# Shaping a minibinder against a bacterial response regulatory domain

The target is a bacterial response regulatory domain-containing protein.

Target sequence: MYDIVLADDHVLVRQGIKRIIEENGQMKVVGEAGDGLQLLEILKETSPHMVILDISMPRLRGLEAAERIKRNYPRIKVLILSMHRSKEYLRQALASGVDGYMLKEDADLALYSAIEAIRAGKPFVSPLLDE

Starting binder: MKEELKESLIEFLERYGLRGLRFFVKMMKDNLSPEVYRQLMAFLSKHRDDEEAEEELRELLRRLNI

Modelled complex:
Amino acid sequence: MYDIVLADDHVLVRQGIKRIIEENGQMKVVGEAGDGLQLLEILKETSPHMVILDISMPRLRGLEAAERIKRNYPRIKVLILSMHRSKEYLRQALASGVDGYMLKEDADLALYSAIEAIRAGKPFVSPLLDE
Amino acid sequence: MKEELKESLIEFLERYGLRGLRFFVKMMKDNLSPEVYRQLMAFLSKHRDDEEAEEELRELLRRLNI
């Protein structure tokens, strides 16, 4: 079982992402957060294999949260989901040490594959951002 | 359909265009009747220009009793 903590401030969006993650029964969402500070609190008590987080969360921005996670929990894989096709956000995310950066519009078809690539040690970037 | 769902559909279109609306509709698949889902996906297939889509989305939502 591959344990995931999911952070997104849109409850309905988070429910949809969780459904995609858990559909094949090999992955489980073991924690949910609505903002970056709540995410960091959950990680004090939870040891997930991966955090999937929205770049635009309130309170603590997703890039800052990702950086803190990689610094304080280097074994946890971090995948950012974003509505933004910005190469600047991508550059900042990669500089923060995240293991993947995915457009939310790709999640329905590619989220499982992205998680599997990251588990295998391969960085993931959504194709539309890959020059 | 709940008023908060209608507001979210419009918000995603306004903030992120048709890409965002498509993402949100797919996330909501289990929260929508099959007929409503089908009509929203048909709307997304028909429209390619974000500017003209908002008025038609509001009209569609009104017709769907949502």
């Amino acid at each position: 079982m591959y344990d995931i903590v999911l952070a997104d401030d849109h409850v309905l969006v988070r429910q949809g992402i969780k459904r995609i993650i858990e559909e094949n029964g090999q992955m489980k969402v073991v924690g949910e957060a609505g903002d970056g500070l709540q995410l960091l609190e959950i990680l004090k008590e939870t040891s997930p294999h991966m955090v999937i987080l929205d770049i635009s969360m309130p309170r603590l921005r997703g890039l800052e949260a990702a950086e803190r996670i990689k610094r304080n929990y280097p074994r946890i894989k971090v995948l950012i989901l974003s509505m933004h096709r910005s190469k600047e956000y991508l550059r900042q995310a990669l500089a923060s040490g995240v293991d993947g950066y995915m457009l939310k519009e790709d999640a329905d078809l590619a989220l499982y594959s992205a998680i599997e690539a990251i588990r295998a040690g391969k960085p993931f970037v959504s194709p539309l951002l890959d020059e | 359909m709940k008023e908060e769902l209608k507001e979210s559909l419009i918000e995603f279109l306004e903030r992120y265009g048709l890409r965002g609306l498509r993402f949100f509709v797919k996330m909501m698949k289990d929260n929508l009747s099959p007929e409503v889902y089908r009509q929203l996906m048909a709307f997304l297939s028909k429209h390619r220009d974000d500017e003209e889509a908002e008025e038609e989305l509001r009209e569609l939502l009104r017709r769907l009793n949502i």

All structures and binding changes here are computed predictions, not measurements.

## Binder helix 2 and its neighbours

Does M28F/D30Q/N31Y improve binding to the target?

Prediction: No, it makes binding much worse. In the incumbent, the best design so far, binder M28 rests against target L12, D30 forms a salt bridge with target R19, and N31 grazes target Q15. The variant has no reliable placement, so added bulk and lost charge both remain suspects.

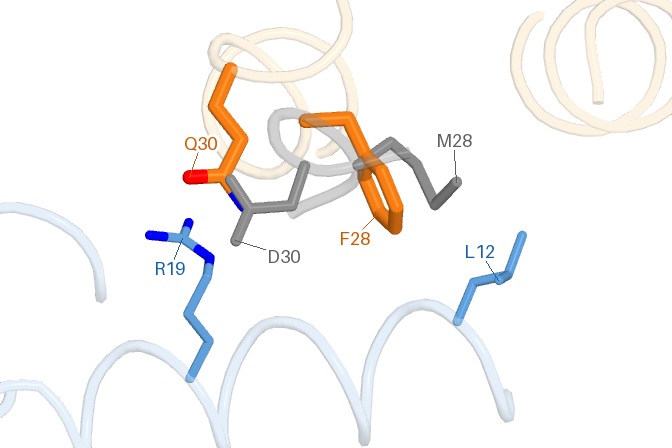
M28F and D30Q near target L12 and R19, with old side chains gray, new ones orange and target residues blue. Only one of the repeated predictions is pictured each time, with dashes for its possible hydrogen bonds; the discussion ignores those that don't recur across predictions.

Is the F23Q/K26S variant a poorer binder than the incumbent?

Prediction: Yes, far poorer. Binder F23 lies against target V13, M83, K104 and E105, while K26 pairs with target D108. Giving up both a hydrophobic ring and a positive charge may explain why no convincing complex forms.

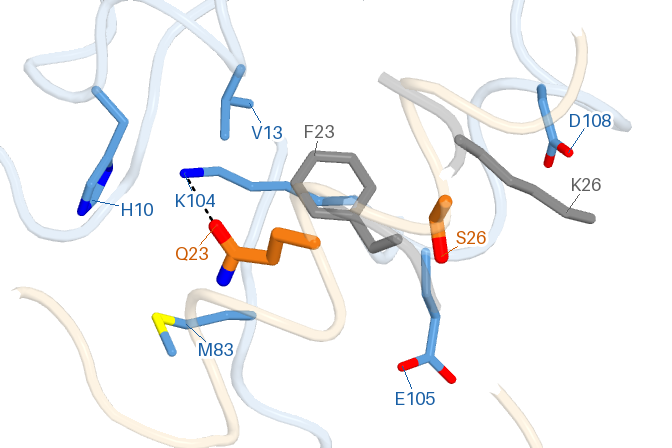
F23Q and K26S with target V13, M83, K104, E105 and D108.

Can you tell whether F12L/K26E damages the interface?

Prediction: Yes, binding likely suffers badly, and the binder's position becomes uncertain. Binder F12, on helix 1, covers target H10 and V13. Leucine offers less surface, and glutamate at 26 could repel target D108.

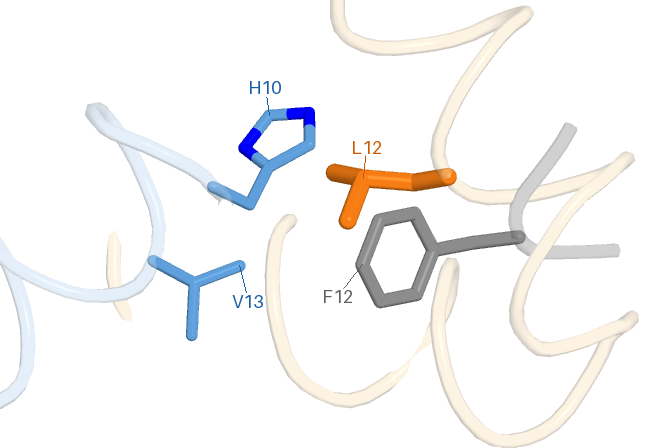
F12L beside target H10 and V13.

Does G20E/F24V strengthen binding?

Prediction: No, it weakens it greatly, leaving no dependable arrangement. Binder G20 only brushes target M83, whereas F24 presses on target L12 and V13. Glutamate may crowd the first site, and valine may underfill the second.

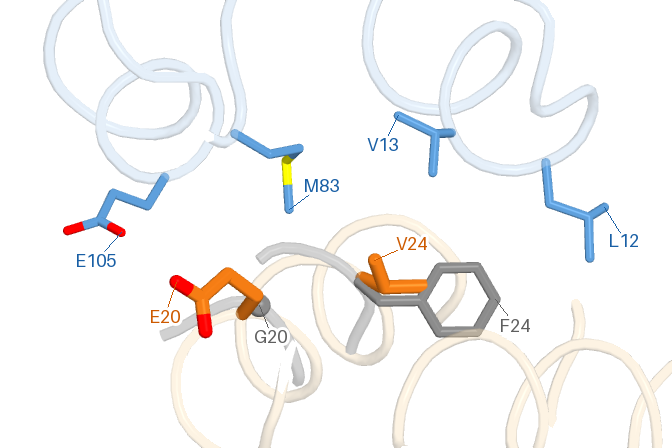
F24V and G20E with target L12, V13, M83 and E105.

Is F12Y/M27Y/D30H a poorer binder than the incumbent?

Prediction: Yes, much poorer, with no trustworthy fit. Binder M27 nestles against target G16, I17 and I20, where a rigid ring may be awkward. The variant also alters the ring over target H10 and removes the acid facing target R19, so blame cannot be assigned.

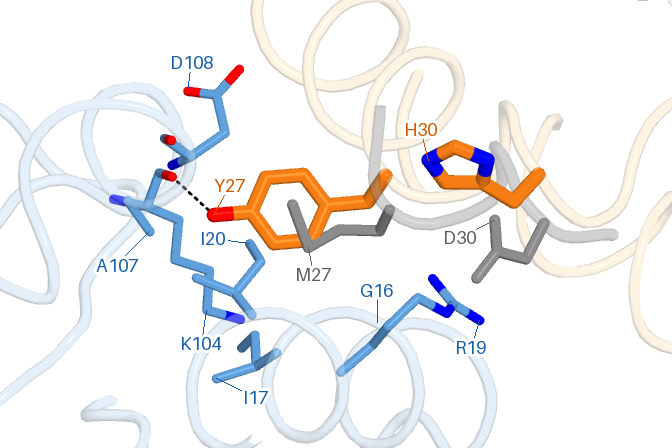
M27Y and D30H near target G16, I17, R19 and I20.

Would you say M27Q/N31Q harms the interface?

Prediction: Yes, binding likely suffers severely, and the complex is poorly defined. Binder N31 makes little contact, so the likelier cause is a polar amide replacing M27 against the target's nonpolar I17 and I20.

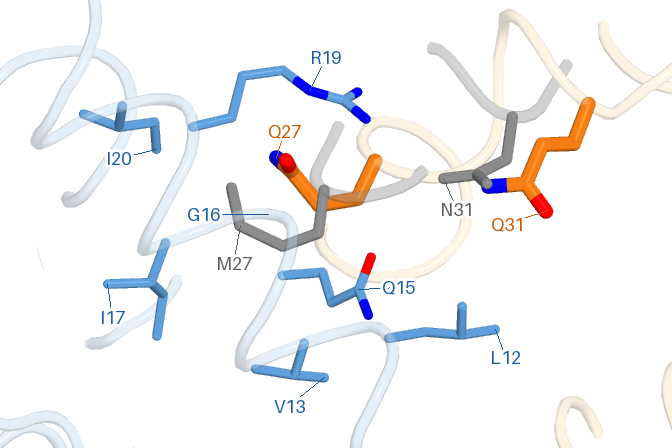
M27Q and N31Q near target Q15, G16, I17 and I20.

Does K26R/M27L/D30P improve binding?

Prediction: Yes. Binder R26 keeps the salt bridge to target D108. L27 sits against target V13 and G16, with a backbone hydrogen bond to target R19, and P30 leans on that arginine in place of the old salt bridge. Keeping 26 positive and 27 hydrophobic may matter, though no mutation can be credited alone. This variant becomes the incumbent.

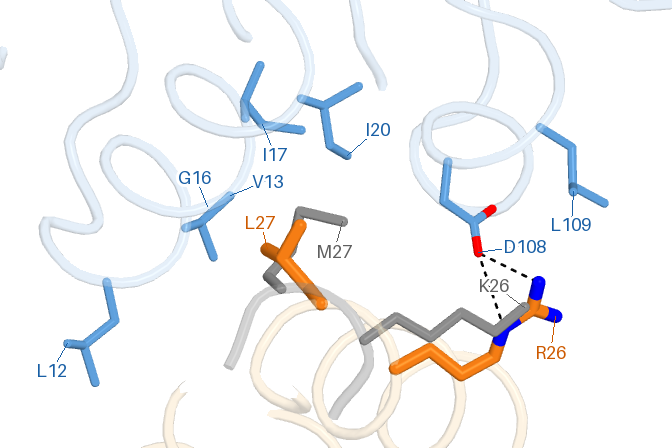
M27L and K26R with target V13, G16, I17, I20 and D108.

## Around target M83 and L12

Is Y16L/R19M/G20I a poorer binder than the incumbent?

Prediction: Yes, far poorer, and it finds no settled position. Binder Y16, on helix 1, touches target M83. Binder R19, on helix 2, hydrogen-bonds to the M83 backbone and pairs with target E105. Methionine cannot reproduce those polar links, and isoleucine adds bulk at 20.

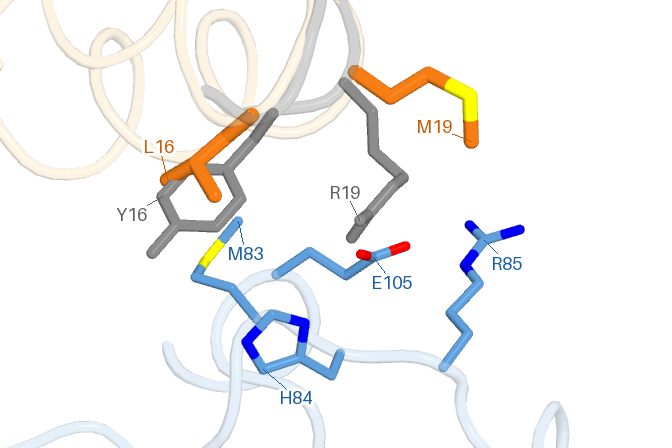
R19M and Y16L near target M83, R85 and E105, with the variant laid onto the earlier design's pose.

Can you tell whether E4Y/L5A damages the interface?

Prediction: Yes, binding likely suffers. These positions on binder helix 1 only skim target L12, before and after, so the contacts do not explain the loss.

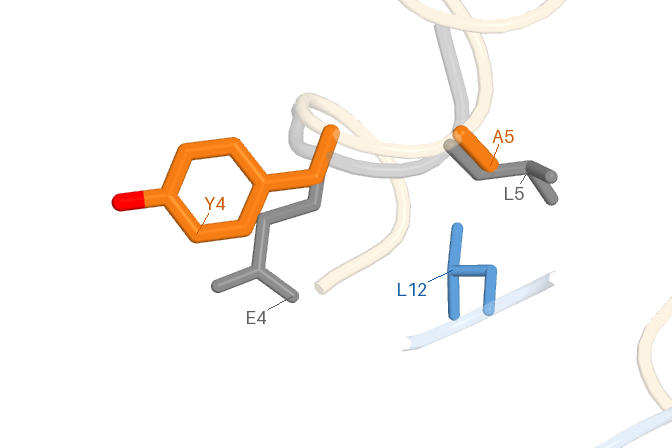
E4Y and L5A beside target L12.

Does Y16I/R19M/M28W improve binding?

Prediction: No, it makes binding much worse, with no credible placement. The binder again loses the arginine that reaches target E105 and the ring on target M83. Tryptophan may also be too large for M28's place against target L12.

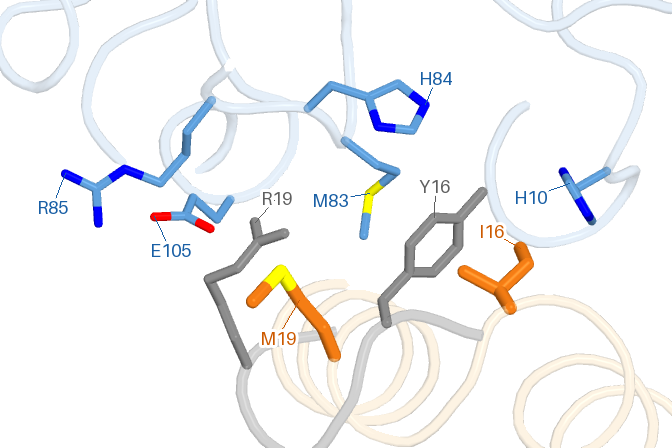
R19M and Y16I near target M83, H84, R85 and E105.

## The target's H10 region

Is S8G/V36A a poorer binder than the incumbent?

Prediction: No, it is a better binder. Binder S8, on helix 1, loses its hydrogen bond to target H10, and position 36, on helix 3, has no lasting target contact either way. Binder F12 now also reaches target M83, so the smaller residues may allow a helpful shift. Both mutations are carried forward.

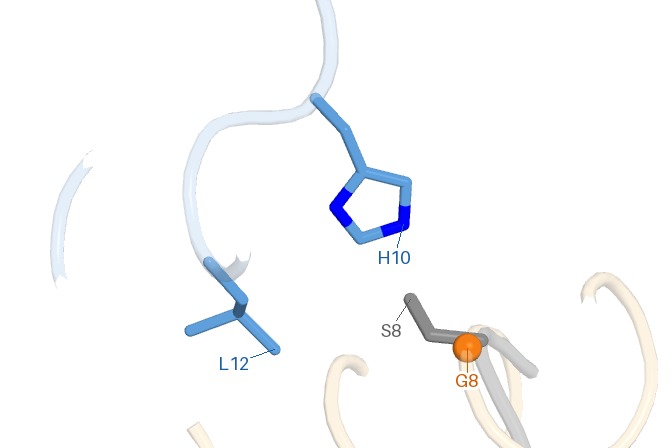
S8G near target H10 and L12.

Would you say F12Y/E55R harms the interface?

Prediction: No, it likely benefits binding. Binder Y12 retains the packing on target H10, V13 and M83 and adds a hydrogen bond to target K104, while binder R15 gains a salt bridge with target D9. Position 55, on helix 4, stays clear of the target. The new hydroxyl is a plausible cause, though it is never tested alone, and F12Y's earlier loss may reflect its partner mutations. This is the new incumbent.

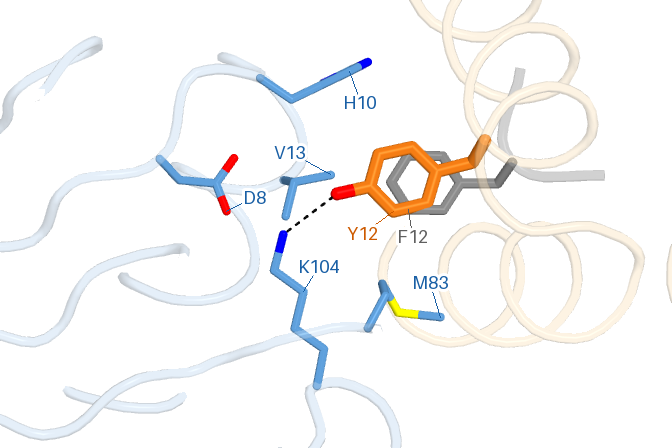
F12Y with target H10, V13, M83 and K104.

## The target's V13 patch and E105

Does R19L/L27Y improve binding?

Prediction: No, it makes binding much worse, and the docking is unreliable. Leucine cannot make binder R19's links to target M83 and E105. Tyrosine may also overfill L27's spot against target V13 and G16.

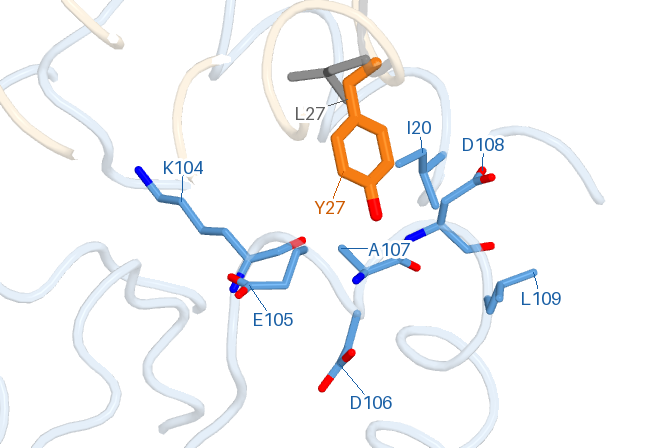
L27Y near target I20, K104 and D108, with the variant laid onto the earlier design's pose.

Is E4D/L5V/F24H a poorer binder than the incumbent?

Prediction: Yes, far poorer, with no clear bound arrangement. Binder E4 is marginal, but L5 now contacts target L12, and F24 spans target H10, L12 and V13. A shorter residue at 5 and a more polar ring at 24 probably cover this largely nonpolar surface less well.

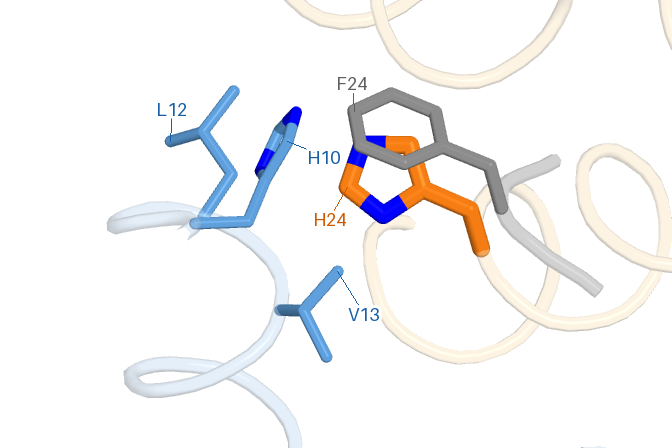
F24H against target H10, L12 and V13.

Can you tell whether R19V/F23L damages the interface?

Prediction: Yes, binding likely suffers badly. Binder V19 merely touches target E105, without the salt bridge or the hydrogen bond to target M83. L23 still reaches target M83 and K104 but loses V13, and binder Y12 slips off M83. Added packing by binder R26 on target D108 apparently cannot compensate.

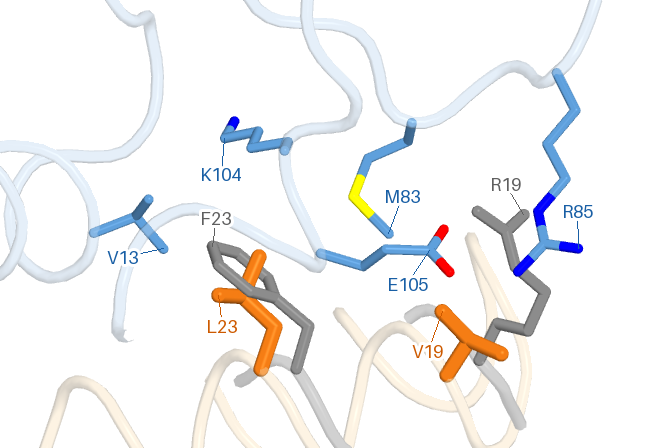
F23L and R19V with target V13, M83, R85, K104 and E105.

Does G20V/F24M strengthen binding?

Prediction: No, it weakens it greatly, and no fit is convincing. Methionine keeps binder position 24 hydrophobic but lacks the flat ring over target L12 and V13. As with glutamate and isoleucine, there may be no room for valine at 20, beside target M83.

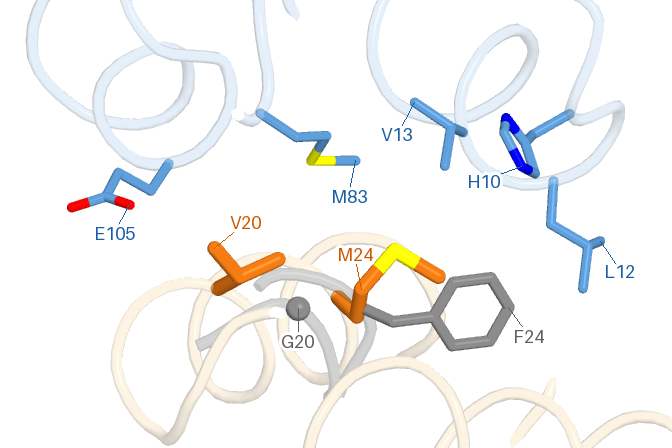
F24M and G20V with target H10, L12, V13 and M83.

Is Y16M/R19H a poorer binder than the incumbent?

Prediction: Yes, much poorer. Binder M16 still contacts target M83, and H19 hydrogen-bonds to target E105. However, the salt bridge and the bond to the M83 backbone are gone, suggesting that histidine lacks the necessary reach and charge.

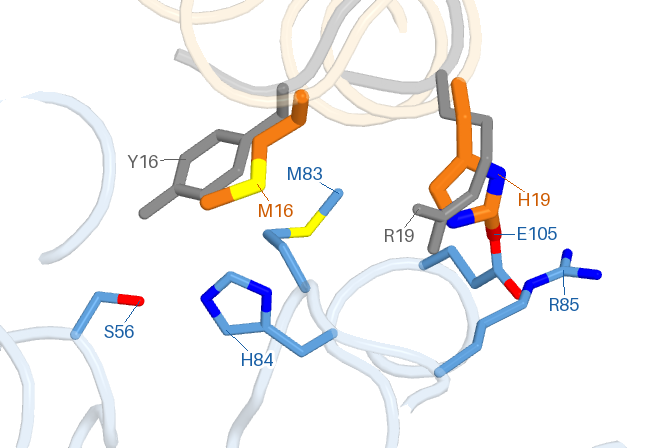
R19H and Y16M near target M83, R85 and E105.

Would you say E11Y/Y16L/F23Y harms the interface?

Prediction: Yes, binding likely suffers severely. Binder position 11, on helix 1, trades a hydrogen bond with target H10 for contact with target M83, which L16 also touches. Y23 lies against target K104 and E105 but leaves V13 and M83. Binder Y12 loses its links to target H10 and K104, and R15 its salt bridge with target D9, suggesting a broad shift in the fit.

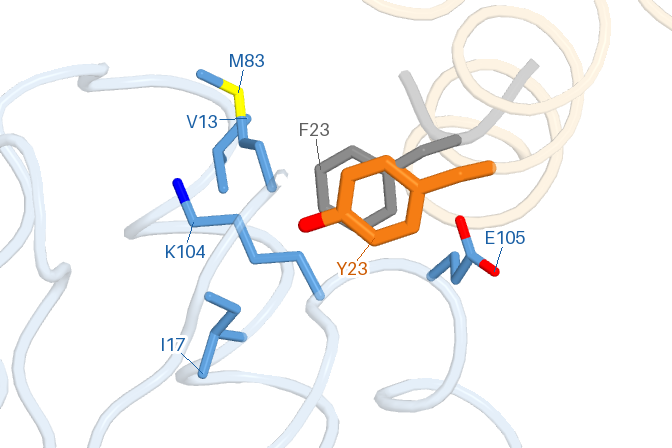
F23Y with target V13, I17, M83, K104 and E105.

## What this target wants

The best design carries S8G/F12Y/K26R/M27L/D30P/V36A/E55R. It is predicted to bind far better than the start, with a confidently modelled interface.

Final binder: MKEELKEGLIEYLERYGLRGLRFFVRLMKPNLSPEAYRQLMAFLSKHRDDEEAERELRELLRRLNI

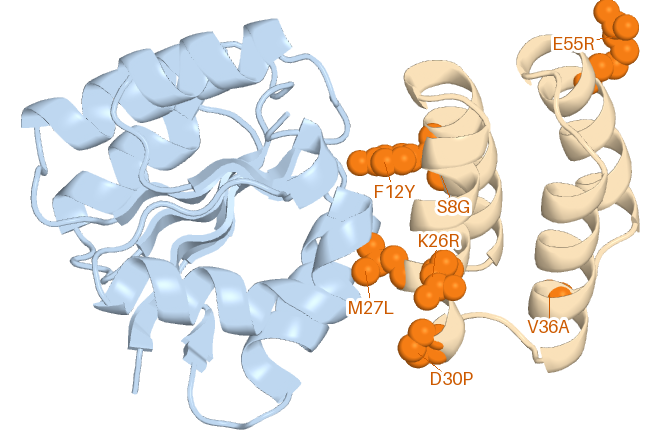
The whole final complex, with the target pale blue, the binder pale orange and side chains that differ from the start as orange spheres.

The predictions favor a hydrophobic core on binder helix 2: phenylalanine at 23 over target V13 and M83, phenylalanine at 24 over target H10, L12 and V13, leucine at 27 against target G16, and methionine at 28 on target L12. On helix 1, they favor tyrosine at 12, which both packs and bonds to target K104, and tyrosine at 16 on target M83.

Around this core, they favor binder R19 linking target E105 and the M83 backbone, despite the like charge of target R85 nearby. Binder E11 faces target H10, and R15 pairs with target D9. A positive residue at binder 26 is present in every improved variant, although its bridge to target D108 is not a steady feature of the final model.

The modelled losses argue against replacing binder R19, F23 or F24, enlarging G20, or placing polar or aromatic side chains at 27 or larger rings at 28. Because every variant combines mutations, these preferences are inferences from recurring patterns.